# Engineering a nanobody against ribosomal protein bL21c

The target, large ribosomal subunit protein bL21c from Rhodymeniophycidae: MTYAVLDVSGTQIIVESGKFYDVNHLNANPGDIVHLNRVLFLKGDDNYLVGKPCINSVHVKAIILKHFNNNKVTVFKFKRKKNSRLKKGHRQKLTRIFIQDIIS

The starting binder, a nanobody (VHH) of 124 residues: EVQLLESGGGEVQPGGSLRLSCAASGFDIGGFANSWYRQAPGKQREWVSTIGDDGSTKYAESVKGRFTISRDNAKNTLYLQMSSLRAEDTAVYYCATRPSSYDDYGDISRVFYWGQGTLVTVKP

Predicted structure:
Amino acid sequence: MTYAVLDVSGTQIIVESGKFYDVNHLNANPGDIVHLNRVLFLKGDDNYLVGKPCINSVHVKAIILKHFNNNKVTVFKFKRKKNSRLKKGHRQKLTRIFIQDIIS
Amino acid sequence: EVQLLESGGGEVQPGGSLRLSCAASGFDIGGFANSWYRQAPGKQREWVSTIGDDGSTKYAESVKGRFTISRDNAKNTLYLQMSSLRAEDTAVYYCATRPSSYDDYGDISRVFYWGQGTLVTVKP
């Protein structure tokens, strides 16, 4: 089983070819093919590569599927004072990517 | 290897029903918009129906109320239930994958993966 650990848009994710993942927003258009070069770790069948911090010889080919907002996170607060704040939702901007290939 | 494989085509009388299946291998179809297209002899390939990654469905005017698109993510399979079939529905039907946020389904240049097609014949 081959997988890679990527640093994408400020977070680390474990990816496999043929799978899709939601990451923090990427500045690219749906349908674009992007090459993700910040590969921190690659696990092959019998071996592995560890980045310092990135593996120069490996990149990931991905397709941008869509941009969307995350589900709201509801924060409950005590209503003990005049003018207390109502509940607020926070939405995180996300991009769904499809991992087409891990190229070494 | 990425593959889309259609099945369920065949001959049917007018007013009859068929269910098409499209089995995907080598990738998860649920992240994409999944579509059916069809091409009659001598005609351009035309859009039939799309199911989005969110489960929303859209249909070409010529098939609304007669065709139902669905998807089973656990089986990695797209379906098209066709009913009240007419002679003009005779075509090769193709399964396709598209970016989930792309709305111009008539623009087939955005299709990433195509199936081989399955023939549907509605005898007069």

The site lies mainly on the target's strands. It offers nonpolar side chains (F20, I33, I63, L65 and F98), basic ones (K19, K66 and R96), the amide of Q100, and the backbone where loop residue P30 leads into G31. At the start, the binder's CDR1 lies against target G18, F20, L65 and F98, its CDR2 faces K66 and R96, and its CDR3 reaches P30, G31, I63, L65, K66 and F98.

Residues are numbered sequentially along each chain, not by an antibody scheme. All structures and outcomes are computed, not measured, with each effect judged by comparing modelled interfaces. Every substitution is in the binder, and each mutant is built from and compared with the current lead, initially the starting design.

## 1. Y113F

Binder Y113, in CDR3, rests against target F98, and Y113F removes only its hydroxyl. Predicted affinity is lower. The mutant has no reliable pose, so a polar role for the hydroxyl is plausible but unconfirmed.

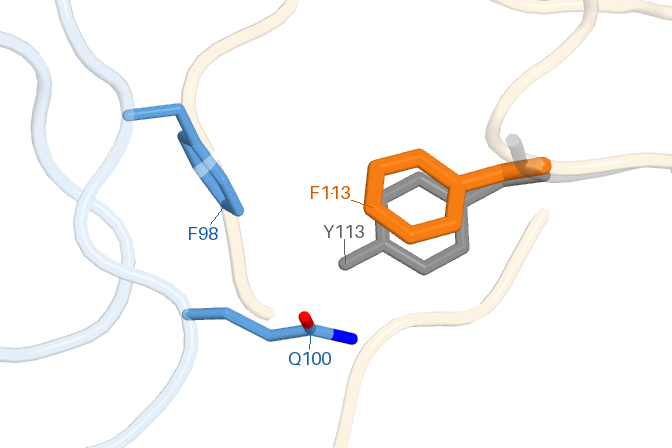
Y113F beside target F98 and Q100, with the old side chain gray, the new one orange and target residues blue. The close-ups each come from a single predicted structure, whose polar contacts are dashed; a bond that most other predictions lack is treated as absent in the text.

## 2. S101Y

In CDR3, binder S101 hydrogen-bonds to the backbone of target L65 and touches K66. With tyrosine in its place, the mutant ranks lower. Its placement is uncertain, but a bulky ring may not fit where serine approaches the target backbone.

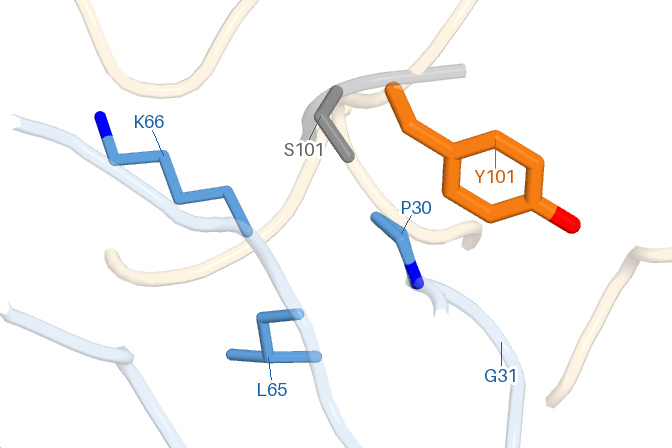
S101Y with target P30, G31, L65 and K66.

## 3. D53E, S100I and F112M

Binder D53 forms salt bridges with target K66 and R96, binder S100 shares a backbone hydrogen bond with target L65, and binder F112 covers target G31 and I63. Changing them to glutamate, isoleucine and methionine brings a predicted loss. No dependable structure emerges, and the three effects cannot be separated.

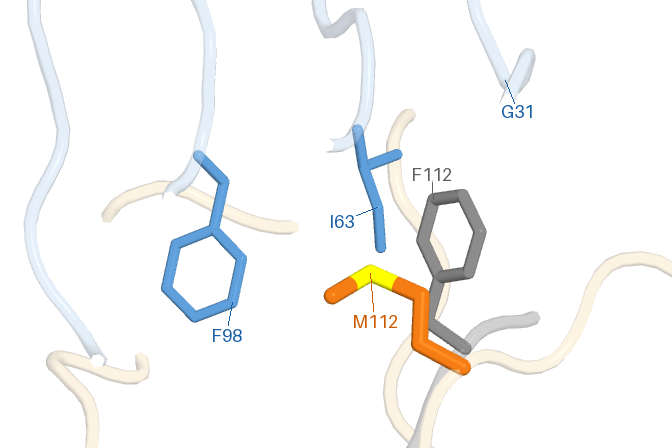
F112M near target G31, I63 and F98.

## 4. P99V

Valine replaces binder P99, a CDR3 residue lying against target G31. The mutant is predicted to bind more tightly and becomes the current lead.

V99 keeps that contact and adds target L65. Elsewhere, binder Y113 gains a hydrogen bond to target Q100, while binder S101 leaves target K66 and binder R110 loses its hydrogen bond to the backbone of target P30. Valine's branched, nonpolar side chain probably suits the leucine, and removing the proline ring may let the loop settle differently.

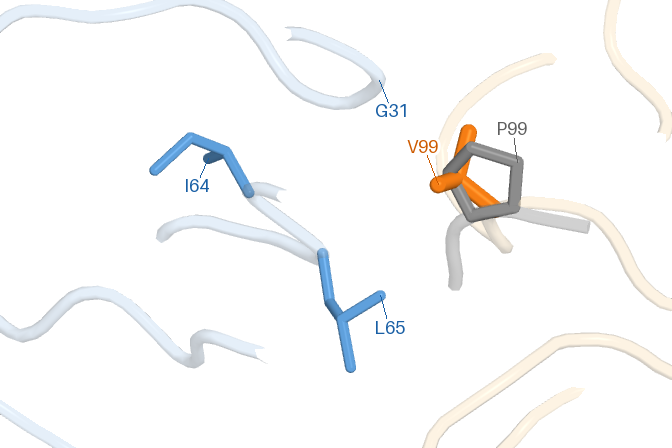
P99V with target G31, I64 and L65.

## 5. D28P and S101Y

In CDR1, binder D28 has a backbone hydrogen bond with target G18, a salt bridge with K19 and contact with F20. It becomes proline, while binder S101, now against target P30, becomes tyrosine. Predicted affinity is far lower, and the pose is unresolved. S101Y was already unfavorable alone, so the loss need not come from the proline.

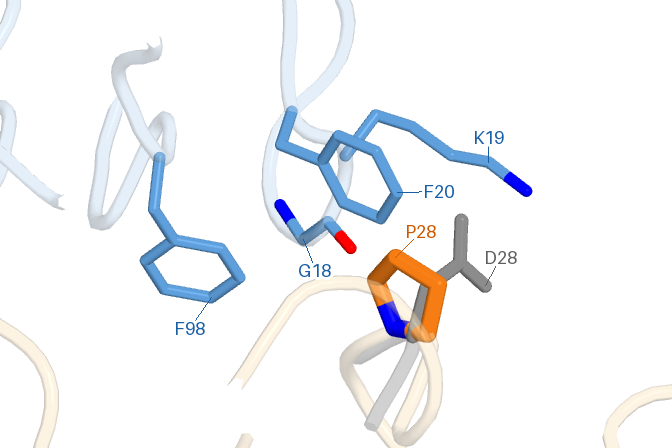
D28P, overlaid on the earlier design's pose, with target G18, K19, F20 and F98.

## 6. F112W

This substitution enlarges the binder ring that sits on target G31 and I63. The mutant comes out behind in the prediction. Its contacts cannot be assigned with confidence, though the indole may be too large for the space phenylalanine occupies.

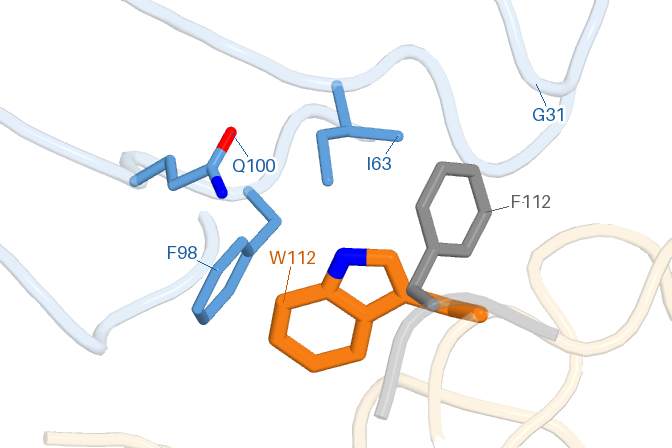
F112W among target G31, I63, F98 and Q100.

## 7. G30I, G31F and Y102F

Binder G30 and G31 graze target F20, the latter also brushing L65, while binder Y102 lies on target P30 and hydrogen-bonds to its backbone. The glycines become isoleucine and phenylalanine, and the tyrosine loses its hydroxyl. A large predicted loss follows, with no trustworthy pose. Crowding in CDR1 or loss of the hydrogen bond could each contribute.

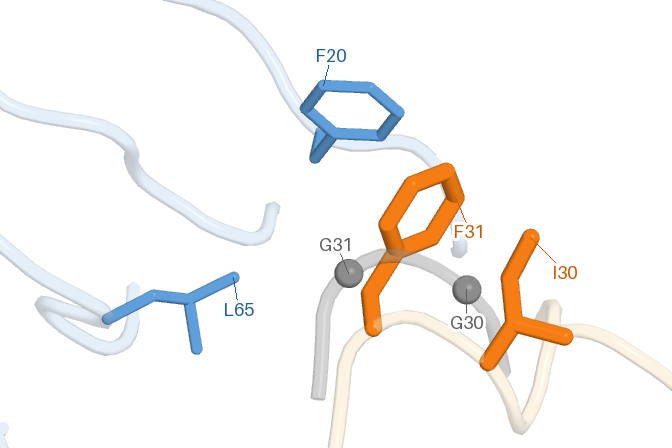
G30I and G31F beside target F20 and L65.

## 8. D28Y, G31D and Y102R

Tyrosine replaces binder D28, which engages target G18, K19 and F20. Aspartate replaces binder G31 near target F20 and L65, and arginine replaces binder Y102 on target P30. The mutant ranks lower. Every substitution alters charge, and without a settled structure the cause remains open.

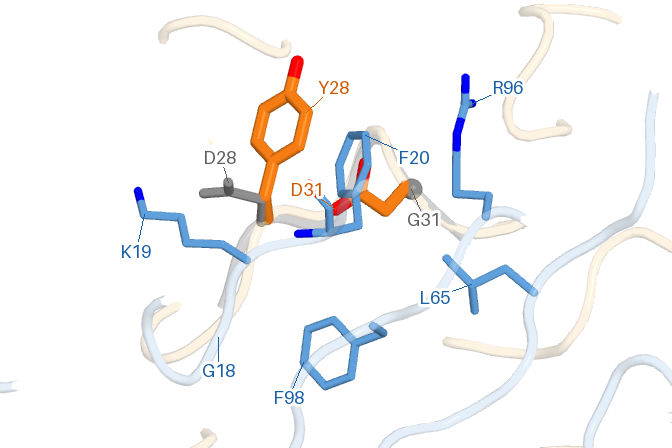
D28Y and G31D, overlaid on the earlier design's pose, near target G18, K19, F20, L65 and R96.

## 9. S101Y and F112Y

Binder S101 touches target P30, and binder F112 touches target G31 and I63. With tyrosine at both positions, the nanobody is predicted to bind much more weakly. It cannot be placed reliably, and S101Y is the likelier cause given its effect in mutant 2.

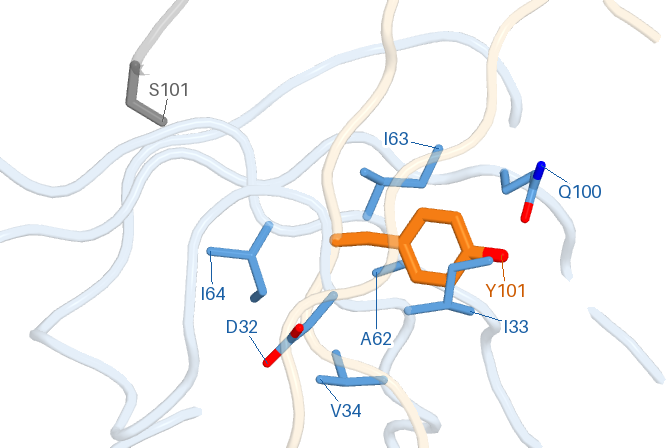
S101Y, overlaid on the earlier design's pose, with target D32, I33, I63 and I64.

## 10. D53Y

Binder D53, in CDR2, pairs with target K66 and R96, and here it alone changes to tyrosine. Predicted affinity is far lower. Although the new contacts are unknown, a neutral ring cannot form those salt bridges. Lost charge pairing, perhaps with added bulk, is the likely reason.

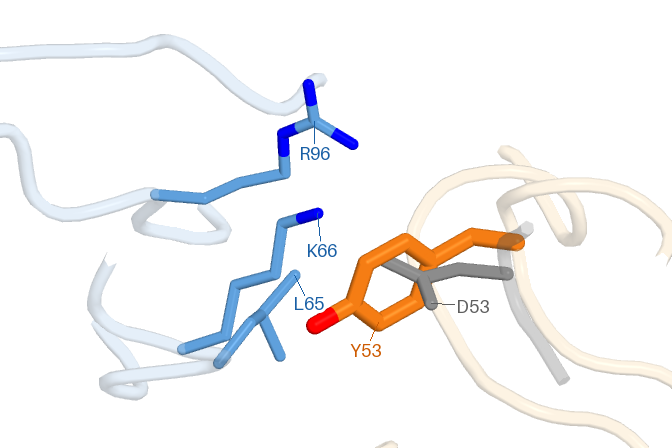
D53Y with target L65, K66 and R96.

## 11. G31E and F112Y

Glutamate replaces binder G31, which skims target F20 and L65, and tyrosine replaces binder F112 on target G31 and I63. Predicted affinity is about unchanged, so neither substitution is kept.

Binder E31 meets target F20 and forms a salt bridge with R96. Binder Y112 retains the ring's contacts, adds target I33 and hydrogen-bonds to the backbone of target G31, while binder V99 reaches target P30. However, binder F27 leaves target G18, and binder D28 loses its bonds to target G18 and K19. The gains and losses may simply cancel.

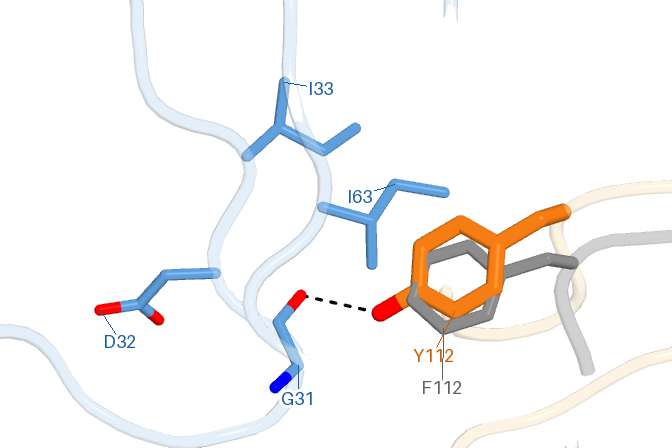
F112Y with target G31, D32, I33 and I63.

## 12. V99W, Y102F and F112Y

Binder V99, against target G31 and L65, grows to tryptophan. Binder Y102, bonded to target P30, loses a hydroxyl, and binder F112, on target G31 and I63, gains one. The mutant comes out far behind in the prediction and lacks a clear pose. Because F112Y was tolerated in mutant 11, suspicion falls more on the bulky tryptophan or on Y102F.

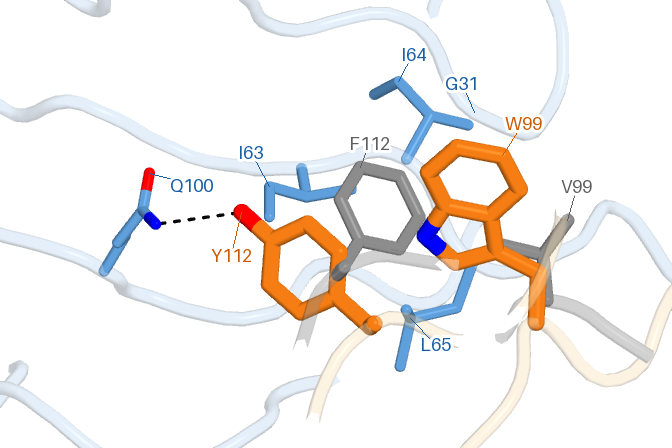
V99W and F112Y near target G31, I63, I64 and L65.

## 13. S100D and S101Y

In the current lead, binder S100 has no lasting contact with the target, while binder S101 rests on target P30. Substituting aspartate and tyrosine gives a large predicted loss. The geometry is uncertain, and with S101Y present, little can be concluded about the aspartate.

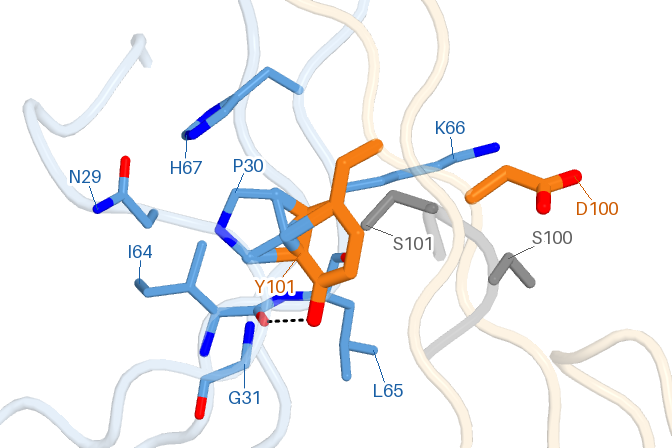
S100D and S101Y near target P30, G31, L65 and K66.

## 14. G30D and V99P

Binder G30, just within reach of target F20, becomes aspartate, and binder V99, on target G31 and L65, reverts to proline. The mutant ranks far lower, without a dependable pose. The reversion presumably gives up the benefit seen in mutant 4, and the aspartate may add a cost of its own.

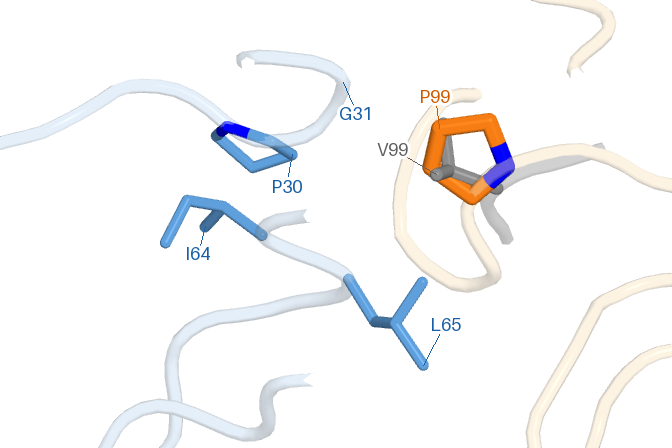
V99P with target P30, G31, I64 and L65.

## 15. F27L and G31V

Leucine replaces binder F27, which lies against target G18 and F98, and valine replaces binder G31, which only brushes target F20 and L65. Predicted affinity is higher, and both substitutions join P99V in the current lead.

Binder L27 keeps target F98 but not G18, while binder V31 now packs against target F20 and L65. Binder V99 also reaches target P30, although binder D28 loses its hydrogen bond to target G18 and its salt bridge to K19. Valine plausibly fills a nonpolar gap that glycine leaves open, but neither substitution is tested alone.

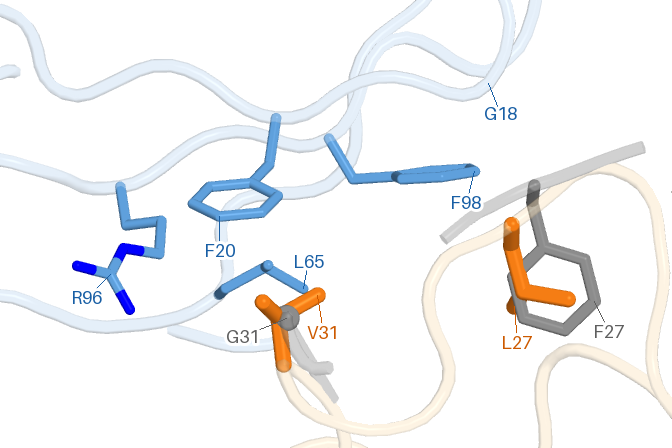
F27L and G31V with target G18, F20, L65 and F98.

## 16. V31G, S101Y and Y102S

Binder V31, on target F20 and L65, returns to glycine. Binder S101 and Y102, both against target P30 and the latter bonded to its backbone, become tyrosine and serine. The mutant is predicted to bind far more weakly.

Binder G31 makes only glancing contact with target F20, L65 and R96, binder Y101 stays on target P30, and binder S102 has no stable partner. Binder D28 regains its hydrogen bond to target G18, and binder D53 gains packing on target K66 and a salt bridge to R96. These gains apparently cannot offset the contacts lost at positions 31 and 102, together with any cost of S101Y.

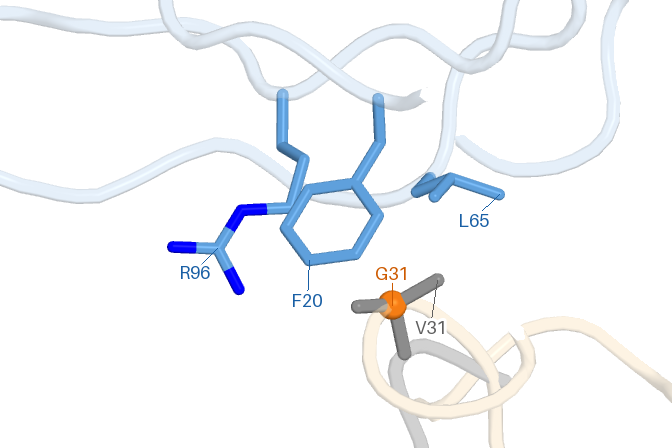
V31G beside target F20, L65 and R96.

## 17. V99Y, S101I and F112L

Binder V99 touches target P30, G31 and L65, binder S101 touches target P30, and binder F112 spans target G31, I33 and I63. With tyrosine, isoleucine and leucine in their places, predicted affinity is far lower. No reliable pose shows why, though reshaping so much of CDR3 may spoil its fit.

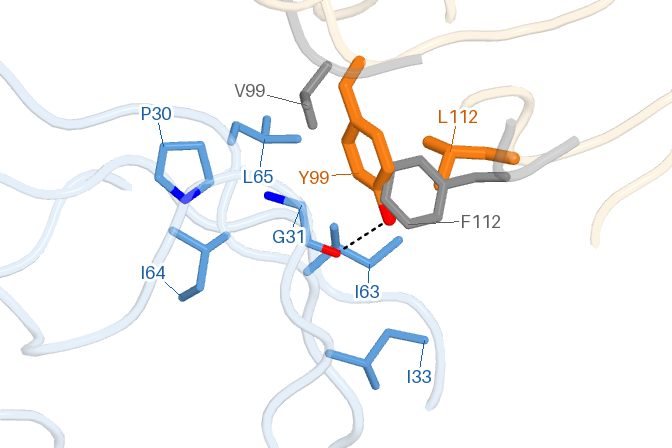
V99Y and F112L among target P30, G31, I33, I63 and L65.

## 18. D28P, G30Y and G52N

Binder D28, now touching only target F20, becomes proline. Binder G30 and G52, neither in steady contact with the target, become tyrosine and asparagine. The result is a predicted gain, and all three substitutions enter the current lead.

Binder P28 lies against target F20 and F98, and binder Y30 also meets F20, while binder N52 in CDR2 finds no consistent partner. Binder R110 recovers its hydrogen bond to the backbone of target P30 as binder S101 leaves that residue. Fuller coverage of the target's aromatic rings is a likely reason, though the credit cannot be divided. Unlike in mutant 5, proline arrives without S101Y and replaces an aspartate that has already lost its polar bonds to the target.

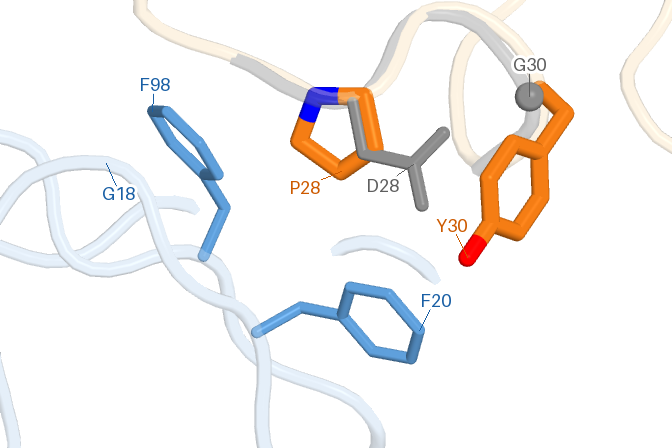
D28P and G30Y with target G18, F20 and F98.

## 19. S101Y

Binder S101 now has no persistent target contact, and it alone changes to tyrosine. The mutant comes out far behind in the prediction and is not kept. Its pose is uncertain, and direct contacts do not explain the loss. A small residue here may help CDR3 hold its shape.

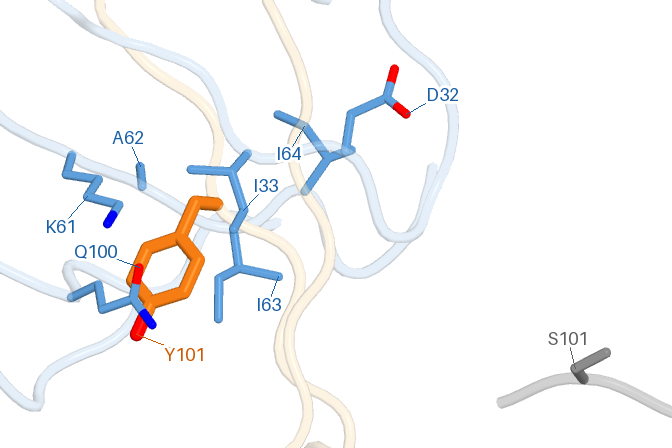
S101Y, overlaid on the earlier design's pose, near target D32, I33, K61 and I63.

## The resulting design

The best design overall is mutant 18: EVQLLESGGGEVQPGGSLRLSCAASGLPIYVFANSWYRQAPGKQREWVSTINDDGSTKYAESVKGRFTISRDNAKNTLYLQMSSLRAEDTAVYYCATRVSSYDDYGDISRVFYWGQGTLVTVKP

It carries F27L, D28P, G30Y, G31V, G52N and P99V. It ranks far higher than the starting design, and its interface is predicted with confidence.

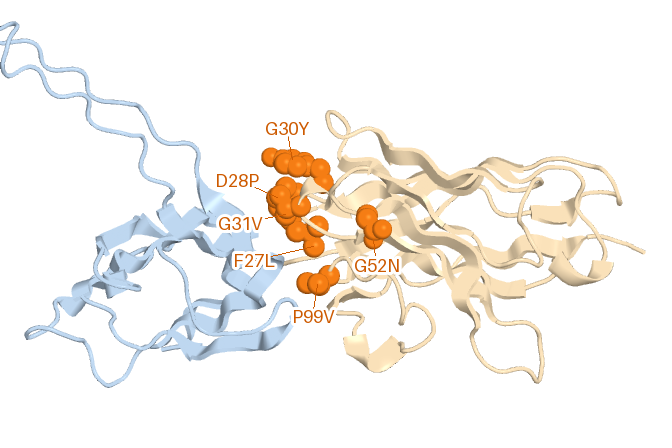
The whole final complex, with the target pale blue, the binder pale orange and side chains that differ from the start as orange spheres.

## What this target wants from a binder

The predictions favor nonpolar coverage of target F20, L65 and F98 by CDR1. Binder L27, P28 and V31 supply aliphatic surfaces, and Y30 and F32 supply rings. This combination ranks above designs that keep the salt bridge to target K19. In CDR2, the predictions favor an acidic binder D53 opposite target K66.

In CDR3, they favor a compact, branched valine at binder position 99 against target P30, G31 and L65, and phenylalanine at 112 over target G31, I33 and I63, where tyrosine is tolerated in one combination. Polar groups complete the interface, with binder R110 hydrogen-bonding to the backbone of target P30 and binder Y113 to target Q100.

The predictions argue against S101Y, D53Y, F112W and Y113F, each unfavorable alone. Large aromatics at binder position 99 and replacements of binder Y102 appear only in lower-ranking combinations, so the case against them is less certain.